A lone histidine sits in a loop of the target, a DUF6406 domain-containing protein from Streptomyces, with an arginine on one side and a nonpolar run of alanine, isoleucine and proline on the other. The binder is an antibody Fv modelled against this loop.

Target sequence: MSAAFSEIELRHAIPERRNGVRFILRYVKIPDEGPMTVSLTVVADEEAKYVLAVGETFSARGETWVVARADPTSGDARAVLRLMA

Starting binder: VH: QVQLVQSGAEVKKPGSSVKVSCKASGGSFRLSEIHWVRQAPGQGLEWMGIIFPLSRDTYYNQRFKGRVTITADESTSTAYMELSSLRSEDTAVYYCARVPGSIGDRPIINVWGQGTLVTVSS VL: DIVMTQTPLSLSVTPGQPASISCRSSQSLYFSDNLNSLHWYLQKPGQSPQLLIYEASNRFSGVPDRFSGSGSGTDFTLKISRVEAEDVGVYYCMQNLEAPFTFGQGTKLEIK

Predicted complex (target, then binder):
């Protein structure tokens, strides 16, 4: 299974589009306490906003995605979304 | 206080290549993406691509796919844009630009190099 | 690709008079919370572009308040309430919602 079909790597500078869905990484937050969180805007037929920890999921156009990992590095923040079976 | 200083003007023959450098100072090189934008004489601005200096990942405008290579050298805080198979319509000023900080919800270019004129003539 | 269309392509303005520049996109630039991925740049003669307005209506630091931006979706406007000699140059709108990022054709502003 290629990474192109199972994972999307998001950068705050480059929104990604997959199957009619636009994924926008807004930020990756490092809280003083609690898990690192990822703020996403997901645009399909409607807009949805999420603030998710690594391992949490969301749905878009009948598919379930998980935040597989995230990196809060300033200037190169990223999140990897994985399509769940 | 962030500055981008580019290499000097170049005159090239058709069919050759050019490599323009962009040295960043006054901030952390690896913490901000670097864009390349060109401007033909008397024309508008055209986005060429972006590099993330830490990972070296790149995204290119498909118009330039196969002819543009963007690279970065973290040790010298320098990004490079190489354009191959040059043609007369590639005569332009080439800019590097970056987003040294956040000024909104989208990463917004707010620092530009001085530009590098590349002239392609026989 | 998102096409950005500016009108007019040139303006000749008497100092002290207002100016208005329109930018239209082929797709909505809305991304979240009434924010639009539309930015305005000025390129003064012989200079690199500089940021004026970000996310449609926010003035960048150091930009005079005679510059204002408005609009949403596909229609955006840059206004200069009183044009000064230092405002001469080419104005570009730019979108960074979807790669490849694209600019309008530019609007050249000159002083009569």
């Amino acid at each position: 299974m290629s990474a192109a079909f199972s994972e999307i790597e998001l950068r705050h500078a480059i929104p990604e589009r997959r199957n009619g869905v636009r994924f926008i990484l807004r930020y990756v937050k490092i809280p003083d306490e609690g898990p690192m969180t990822v703020s996403l805007t997901v645009v399909a037929d409607e807009e949805a906003k999420y603030v998710l920890a690594v391992g949490e999921t969301f749905s878009a156009r009948g598919e379930t995605w998980v935040v597989a990992r995230a990196d809060p590095t300033s200037g190169d923040a990223r999140a990897v979304l994985r399509l769940m079976a | 206080q962030v500055q981008l200083v580019q290499s000097g003007a170049e005159v090239k023959k058709p069919g050759s290549s050019v490599k323009v450098s962009c040295k960043a100072s006054g901030g952390s090189f690896r913490l901000s993406e670097i864009h390349w934008v060109r401007q033909a004489p008397g024309q508008g601005l055209e986005w060429m691509g972006i590099i993330f200096p830490l990972s070296r990942d790149t995204y290119y405008n498909q118009r330039f796919k196969g002819r543009v290579t963007i690279t970065a050298d973290e040790s010298t805080s320098t990004a490079y844009m190489e354009l191959s198979s040059l043609r007369s319509e590639d005569t332009a000023v080439y800019y590097c630009a970056r987003v040294p900080g956040s000024i909104g919800d989208r990463p917004i270019i707010n620092v530009w190099g001085q530009g590098t004129l590349v002239t392609v003539s026989s | 690709d998102i096409v950005m269309t500016q009108t007019p392509l040139s303006l000749s303005v008497t100092p002290g008079q207002p100016a208005s520049i329109s930018c239209r996109s082929s797709q909505s630039l809305y991304f979240s919370d009434n924010l639009n991925s539309l930015h305005w740049y000025l390129q003064k003669p012989g200079q690199s572009p500089q940021l004026l307005i970000y996310e449609a209506s926010n003035r960048f630091s150091g930009v005079p308040d005679r510059f204002s931006g408005s609009g949403s979706g596909t229609d955006f406007t840059l206004k200069i309430s009183r044009v000064e000699a230092e405002d001469v140059g080419v104005y570009y709108c730019m979108q960074n919602l979807e790669a490849p990022f694209t600019f309008g054709q530019g609007t050249k502003l000159e002083i009569k």

Every structure and outcome here comes from computation, and no affinity has been measured. Binder residues are marked VH or VL, and numbering runs sequentially along each chain. Each design mutates the parent, meaning the best binder so far, and is compared with it.

## Design 1: VH P107L

Is predicted binding preserved in the VH P107L variant?

No, it is reduced. In the parent, VH P107 in CDR-H3 rests against the target's H12 and A13. The leucine variant cannot be placed reliably, so its contacts are unknown. Proline's compact ring restricts the backbone, and a larger, more flexible leucine may fit this spot less well.

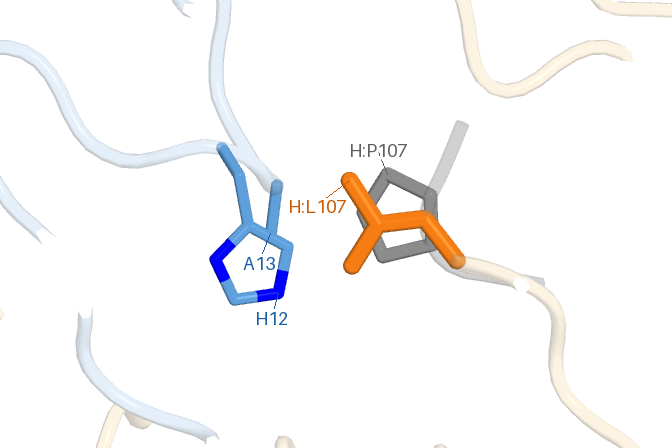
VH P107L overlaid on the parent's pose near target H12 and A13, with the old side chain gray, the new one orange and target residues blue. In every panel, a dashed line is a polar contact in that particular model; the text counts only contacts that most of the models share.

## Design 2: VH F52M

How does VH F52M rate as a change to predicted binding?

Harmful, most likely. VH F52 in CDR-H2 lies against the target's R11, A13, I14 and D76, spanning neighbouring loops. With methionine, the pose is uncertain. Methionine is also nonpolar, which suggests that the ring's flat, rigid shape matters.

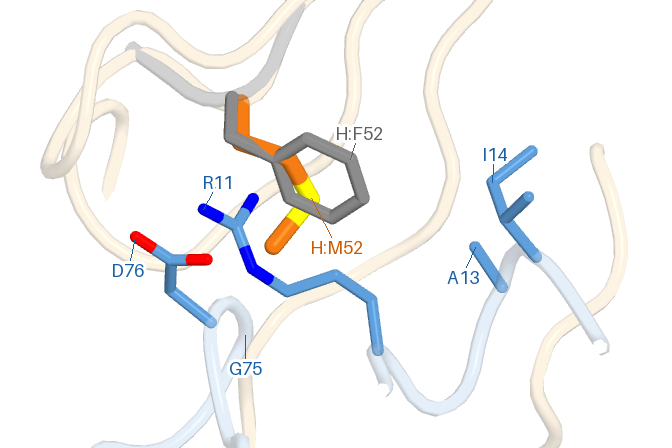
VH F52M overlaid on the parent's pose, with target R11, A13, I14, G75 and D76.

## Design 3: VH Y59T

Is the VH Y59T variant predicted to bind more tightly than the parent?

No, less tightly. VH Y59 in CDR-H2 leans on the target's I14. The variant gives no dependable pose, but threonine is probably too short to cover that nonpolar side chain as tyrosine does.

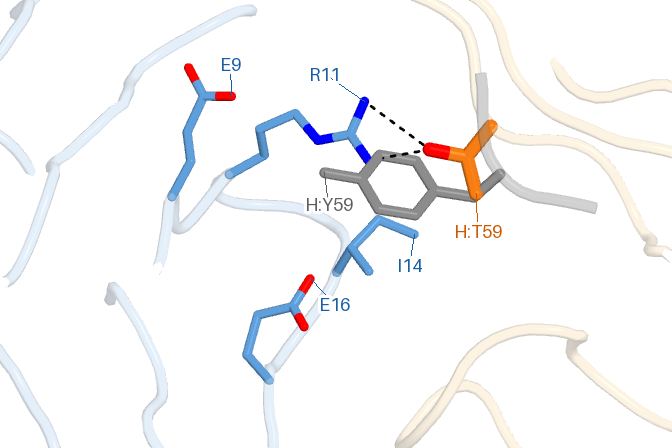
VH Y59T with target E9, R11, I14 and E16.

## Design 4: VL E98W

Might the VL E98W variant be expected to bind more poorly?

Yes, poorer binding is expected. VL E98 in CDR-L3 forms salt bridges with the target's R17 and R22. Where tryptophan would sit is unresolved. It can stack against arginine, but that apparently does not make up for the missing negative charge.

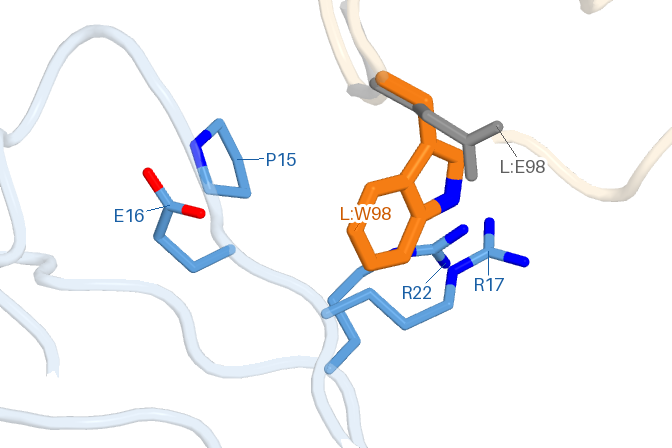
VL E98W overlaid on the parent's pose, with target P15, E16, R17 and R22.

## Design 5: VL Y30N

Does the VL Y30N variant preserve predicted binding?

No, it is reduced. VL Y30 in CDR-L1 only grazes the target's E47, and the asparagine variant has no trustworthy pose. The contacts do not explain this loss.

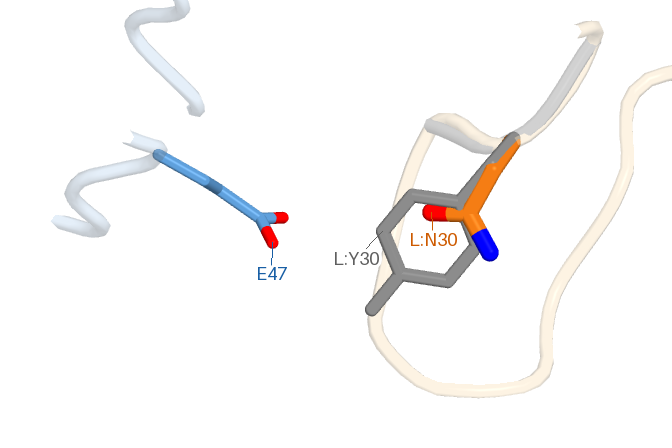
VL Y30N overlaid on the parent's pose, with target E47.

## Design 6: VL E98G

How should the effect of VL E98G on modelled binding be rated?

Most likely harmful. Glycine removes the side chain that pairs with the target's R17 and R22, and the binder's placement becomes uncertain. Since both a tiny and a bulky replacement fare worse, lost charge is a likelier common cause than crowding.

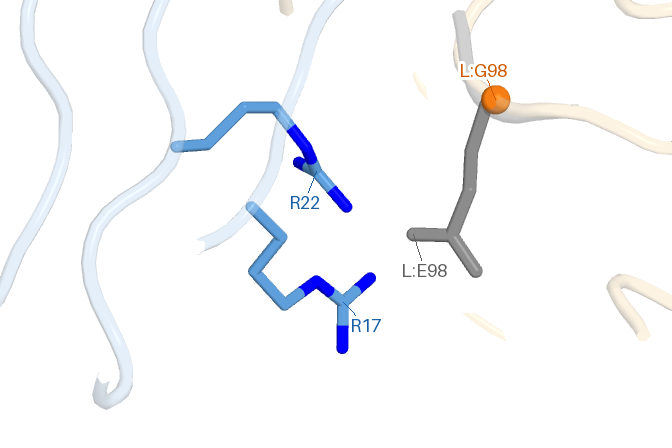
VL E98G overlaid on the parent's pose, with target R17 and R22.

## Design 7: VL E98R

Does the VL E98R variant bind more tightly than the parent in the prediction?

No, less tightly. A positive side chain replaces the acid facing the target's R17 and R22. Repulsion is plausible, though there is no reliable pose to show it. Together with tryptophan and glycine, arginine points to a need for negative charge here.

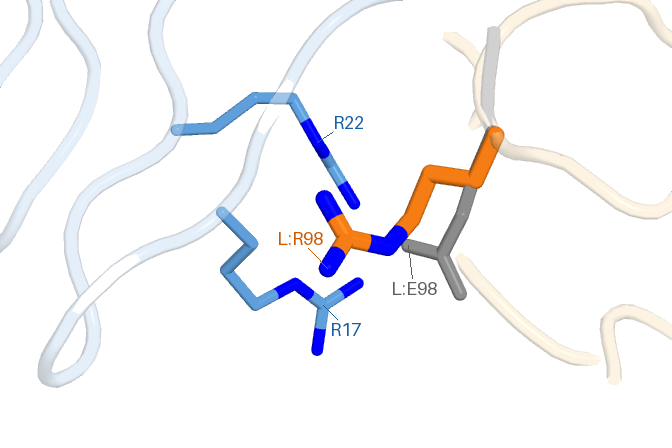
VL E98R overlaid on the parent's pose, with target R17 and R22.

## Design 8: VH F52E

Should poorer binding be expected of the VH F52E variant?

Yes, it is expected to bind more poorly. The ring that meets the target's R11, A13, I14 and D76 is gone, and no clear pose emerges. Glutamate could in principle pair with target R11, but it is a poor match for those nonpolar and acidic neighbours. As with methionine, lost aromatic packing is the simplest inference.

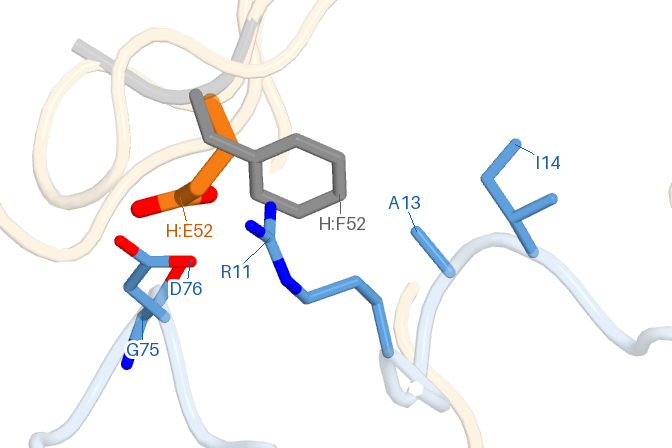
VH F52E overlaid on the parent's pose, with target R11, A13, I14, G75 and D76.

## Design 9: VH S55R

Is predicted binding preserved in the VH S55R variant?

Preserved and greatly improved. VH S55 in CDR-H2 hydrogen bonds to the target's R11. Arginine instead reaches the target's E9, D71 and D76 and forms salt bridges with them. It also lies against target R78, a like charge that the surrounding acids probably offset.

Nearby, VH D57 gains a salt bridge with target R78 and is no longer close to the like-charged target E9. VH T58 gains a backbone hydrogen bond with target R11, and VL L97 now touches target R26. VH S55R is carried forward, and this design becomes the parent.

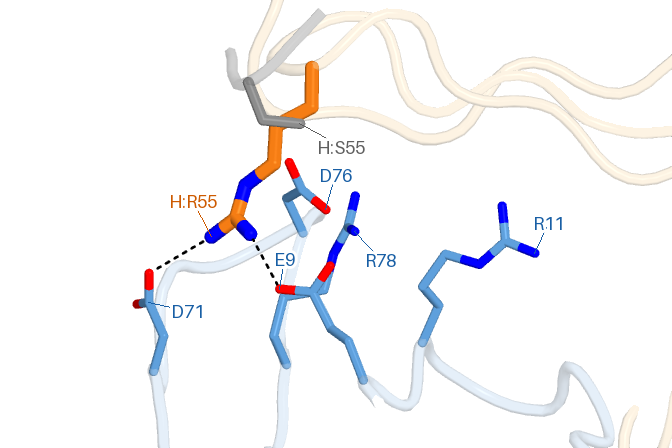
VH S55R with target E9, R11, D71, D76 and R78.

## Design 10: VH P107L with VH R55

How does VH P107L rate for predicted binding in this parent?

Very harmful, most likely. Leucine touches the target's H12 as proline does, but VH E33 loses its hydrogen bond to that histidine. Leucine fares worse in both backgrounds, so proline may help set the geometry around target H12 in addition to touching it.

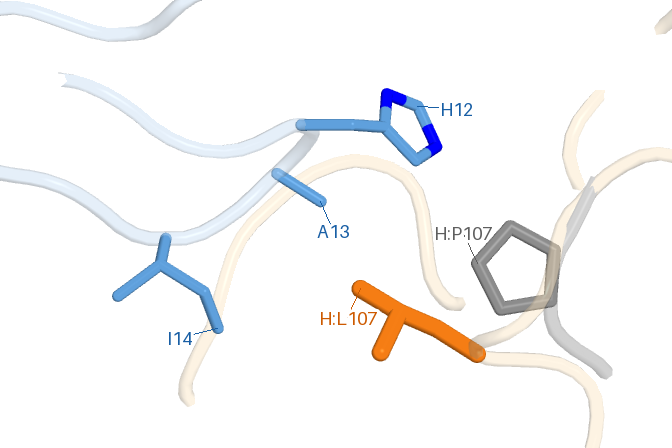
VH P107L with the parent overlaid on the variant's pose, showing target H12, A13 and I14.

## Design 11: VH E33Q

Is the VH E33Q variant computed to bind more tightly than the parent?

No, about as tightly. VH E33 in CDR-H1 hydrogen bonds to the target's H12, whereas glutamine bonds to the backbone of target G75, and the binder shifts.

VH F52 gains contact with target A13, VH R55 hydrogen bonds to the backbone of target D76, and VH D105 makes a backbone hydrogen bond with target H12. In exchange, VH L54 leaves target D76, VL F31 leaves target R26, and VL Y30 loses a backbone hydrogen bond with target K49. Gains and losses seem to cancel, and the parent keeps its glutamate.

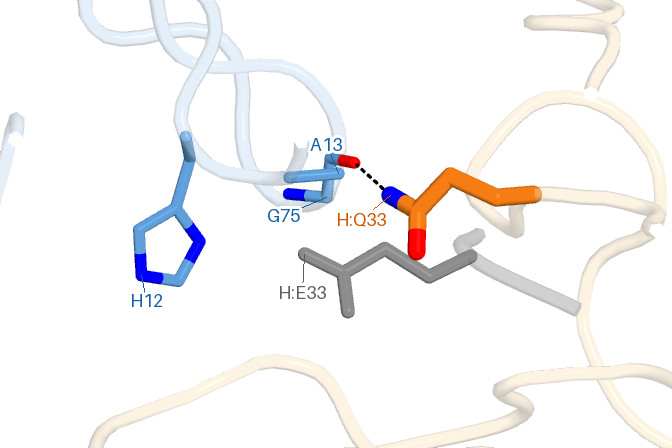
VH E33Q with target H12, A13 and G75.

## Design 12: VL L35D

Might the VL L35D variant be expected to bind more poorly?

No; it is predicted to bind better. VL L35 in CDR-L1 only brushes the target's Y27. Aspartate hydrogen bonds to that tyrosine and forms a salt bridge with target R26. A short acid appears to suit this strand's charged and polar groups, with which leucine cannot pair. VL L35D joins VH S55R in the parent.

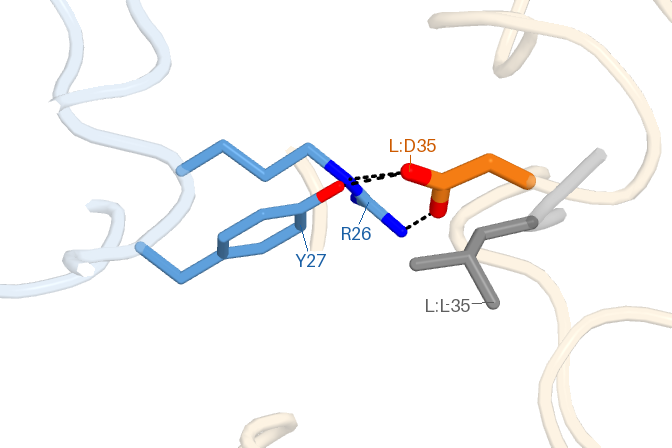
VL L35D with target R26 and Y27.

## Design 13: VL A99I

Is modelled binding preserved with VL A99I?

No, it is sharply reduced. VL A99 in CDR-L3 shares a backbone-to-backbone hydrogen bond with the target's A13. Isoleucine keeps it and adds packing against target A13 and I14, while VH I103 meets target P72.

However, VH F52 loses contact with target I14, VH T58 loses its backbone hydrogen bond with target R11, and VL E98 stops packing against target R22. The branched side chain may make room for itself at its neighbours' expense.

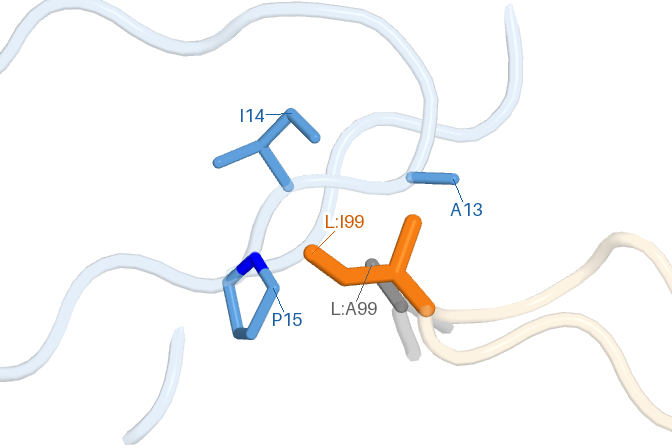
VL A99I with target A13, I14 and P15.

## Design 14: VH R55D

How does VH R55D rate as a change to computed binding?

Most likely very harmful. In this parent, VH R55 forms salt bridges with the target's D71 and D76 and rests against its R78. Aspartate pairs with target R11 instead, but sits near the negative target E9. VH E33 also loses its hydrogen bond and packing with target H12, and VH F52 comes away from target D76. Serine and aspartate both engage target R11 and both trail arginine, so reaching the acidic patch seems to be what counts.

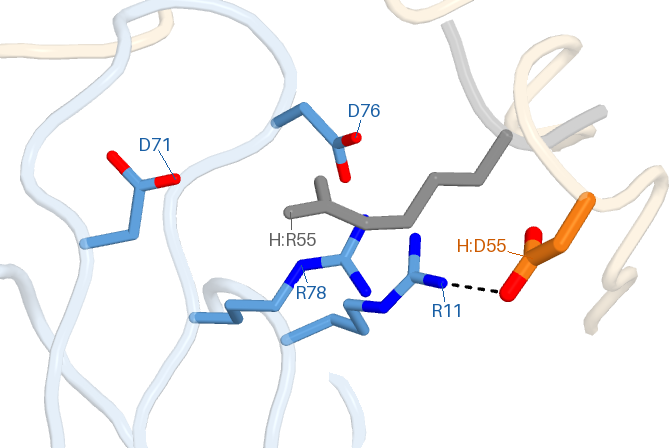
VH R55D with target R11, D71, D76 and R78.

## Design 15: VL N36Y

Is the VL N36Y variant predicted to bind more tightly than the parent?

No, far less tightly. VL N36 in CDR-L1 makes only glancing contact with the target's R26, and tyrosine finds no lasting partner on the target. The binder shifts: VH E33 loses its hydrogen bond and packing with target H12, and VH T58 its backbone bond with target R11. New contacts, of VH F52 with target A13 and of VH D105 with target H12 and R26, apparently do not compensate. The bulky ring may not fit the parent's arrangement.

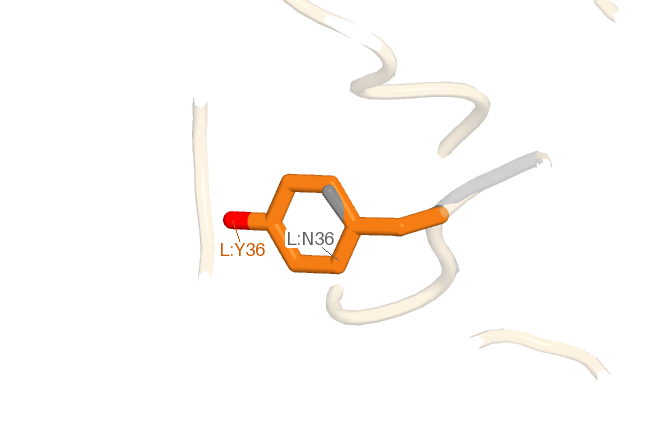
VL N36Y with the parent overlaid on the variant's pose and no target residue near enough to draw.

## Design 16: VL F31R

Might weaker binding be expected of the VL F31R variant?

Yes, much weaker binding is expected. VL F31 in CDR-L1 lies across the target's strands, touching its R26, S39, L40, K49 and V51. The arginine variant cannot be positioned with confidence. It probably gives up broad nonpolar packing while bringing positive charge toward an already basic surface.

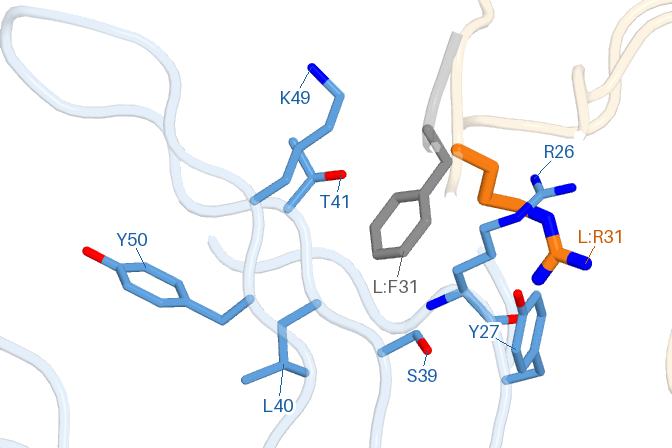
VL F31R overlaid on the parent's pose, with target R26, Y27, S39, L40, T41, K49 and Y50.

## What the target wants

The best design overall carries VH S55R/VL L35D and is predicted to bind far better than the start, in a confidently modelled complex.

Final sequence: VH: QVQLVQSGAEVKKPGSSVKVSCKASGGSFRLSEIHWVRQAPGQGLEWMGIIFPLRRDTYYNQRFKGRVTITADESTSTAYMELSSLRSEDTAVYYCARVPGSIGDRPIINVWGQGTLVTVSS VL: DIVMTQTPLSLSVTPGQPASISCRSSQSLYFSDNDNSLHWYLQKPGQSPQLLIYEASNRFSGVPDRFSGSGSGTDFTLKISRVEAEDVGVYYCMQNLEAPFTFGQGTKLEIK

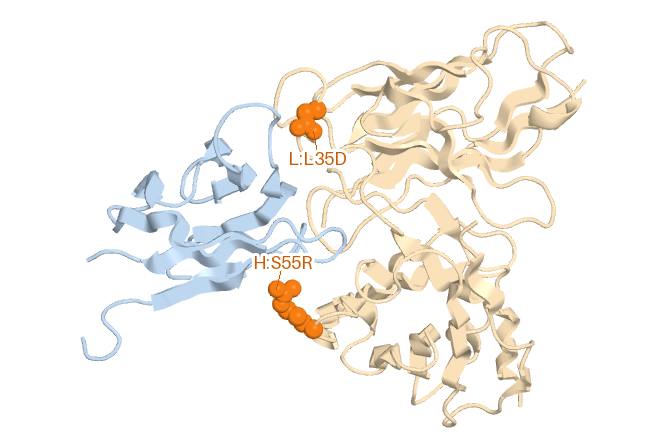
The whole final complex, with the target pale blue, the binder pale orange and the side chains of VH S55R/VL L35D as orange spheres.

The predictions favor charges matched patch by patch: a long, positive arginine at VH 55 for the target's D71 and D76, aspartate at VL 35 for its R26 and Y27, and glutamate at VL 98 for its R22. VH D57 also pairs with target R11 and R78, and VL E55 with target R26, though no mutation tests either.

They also favor aromatic rings at VH 52 and VH 59, around the target's I14, and at VL 31, across its strands. Beside target H12, proline is preferred at VH 107, while VH 33 accepts glutamate or glutamine. Tyrosine is preferred to asparagine at VL 30 in the starting binder, for unclear reasons.

The changes to avoid, by these predictions, are removing or reversing the matched charges, trading the rings for nonaromatic side chains, and adding bulk at VL A99 or VL N36, where larger residues cost contacts elsewhere in the interface.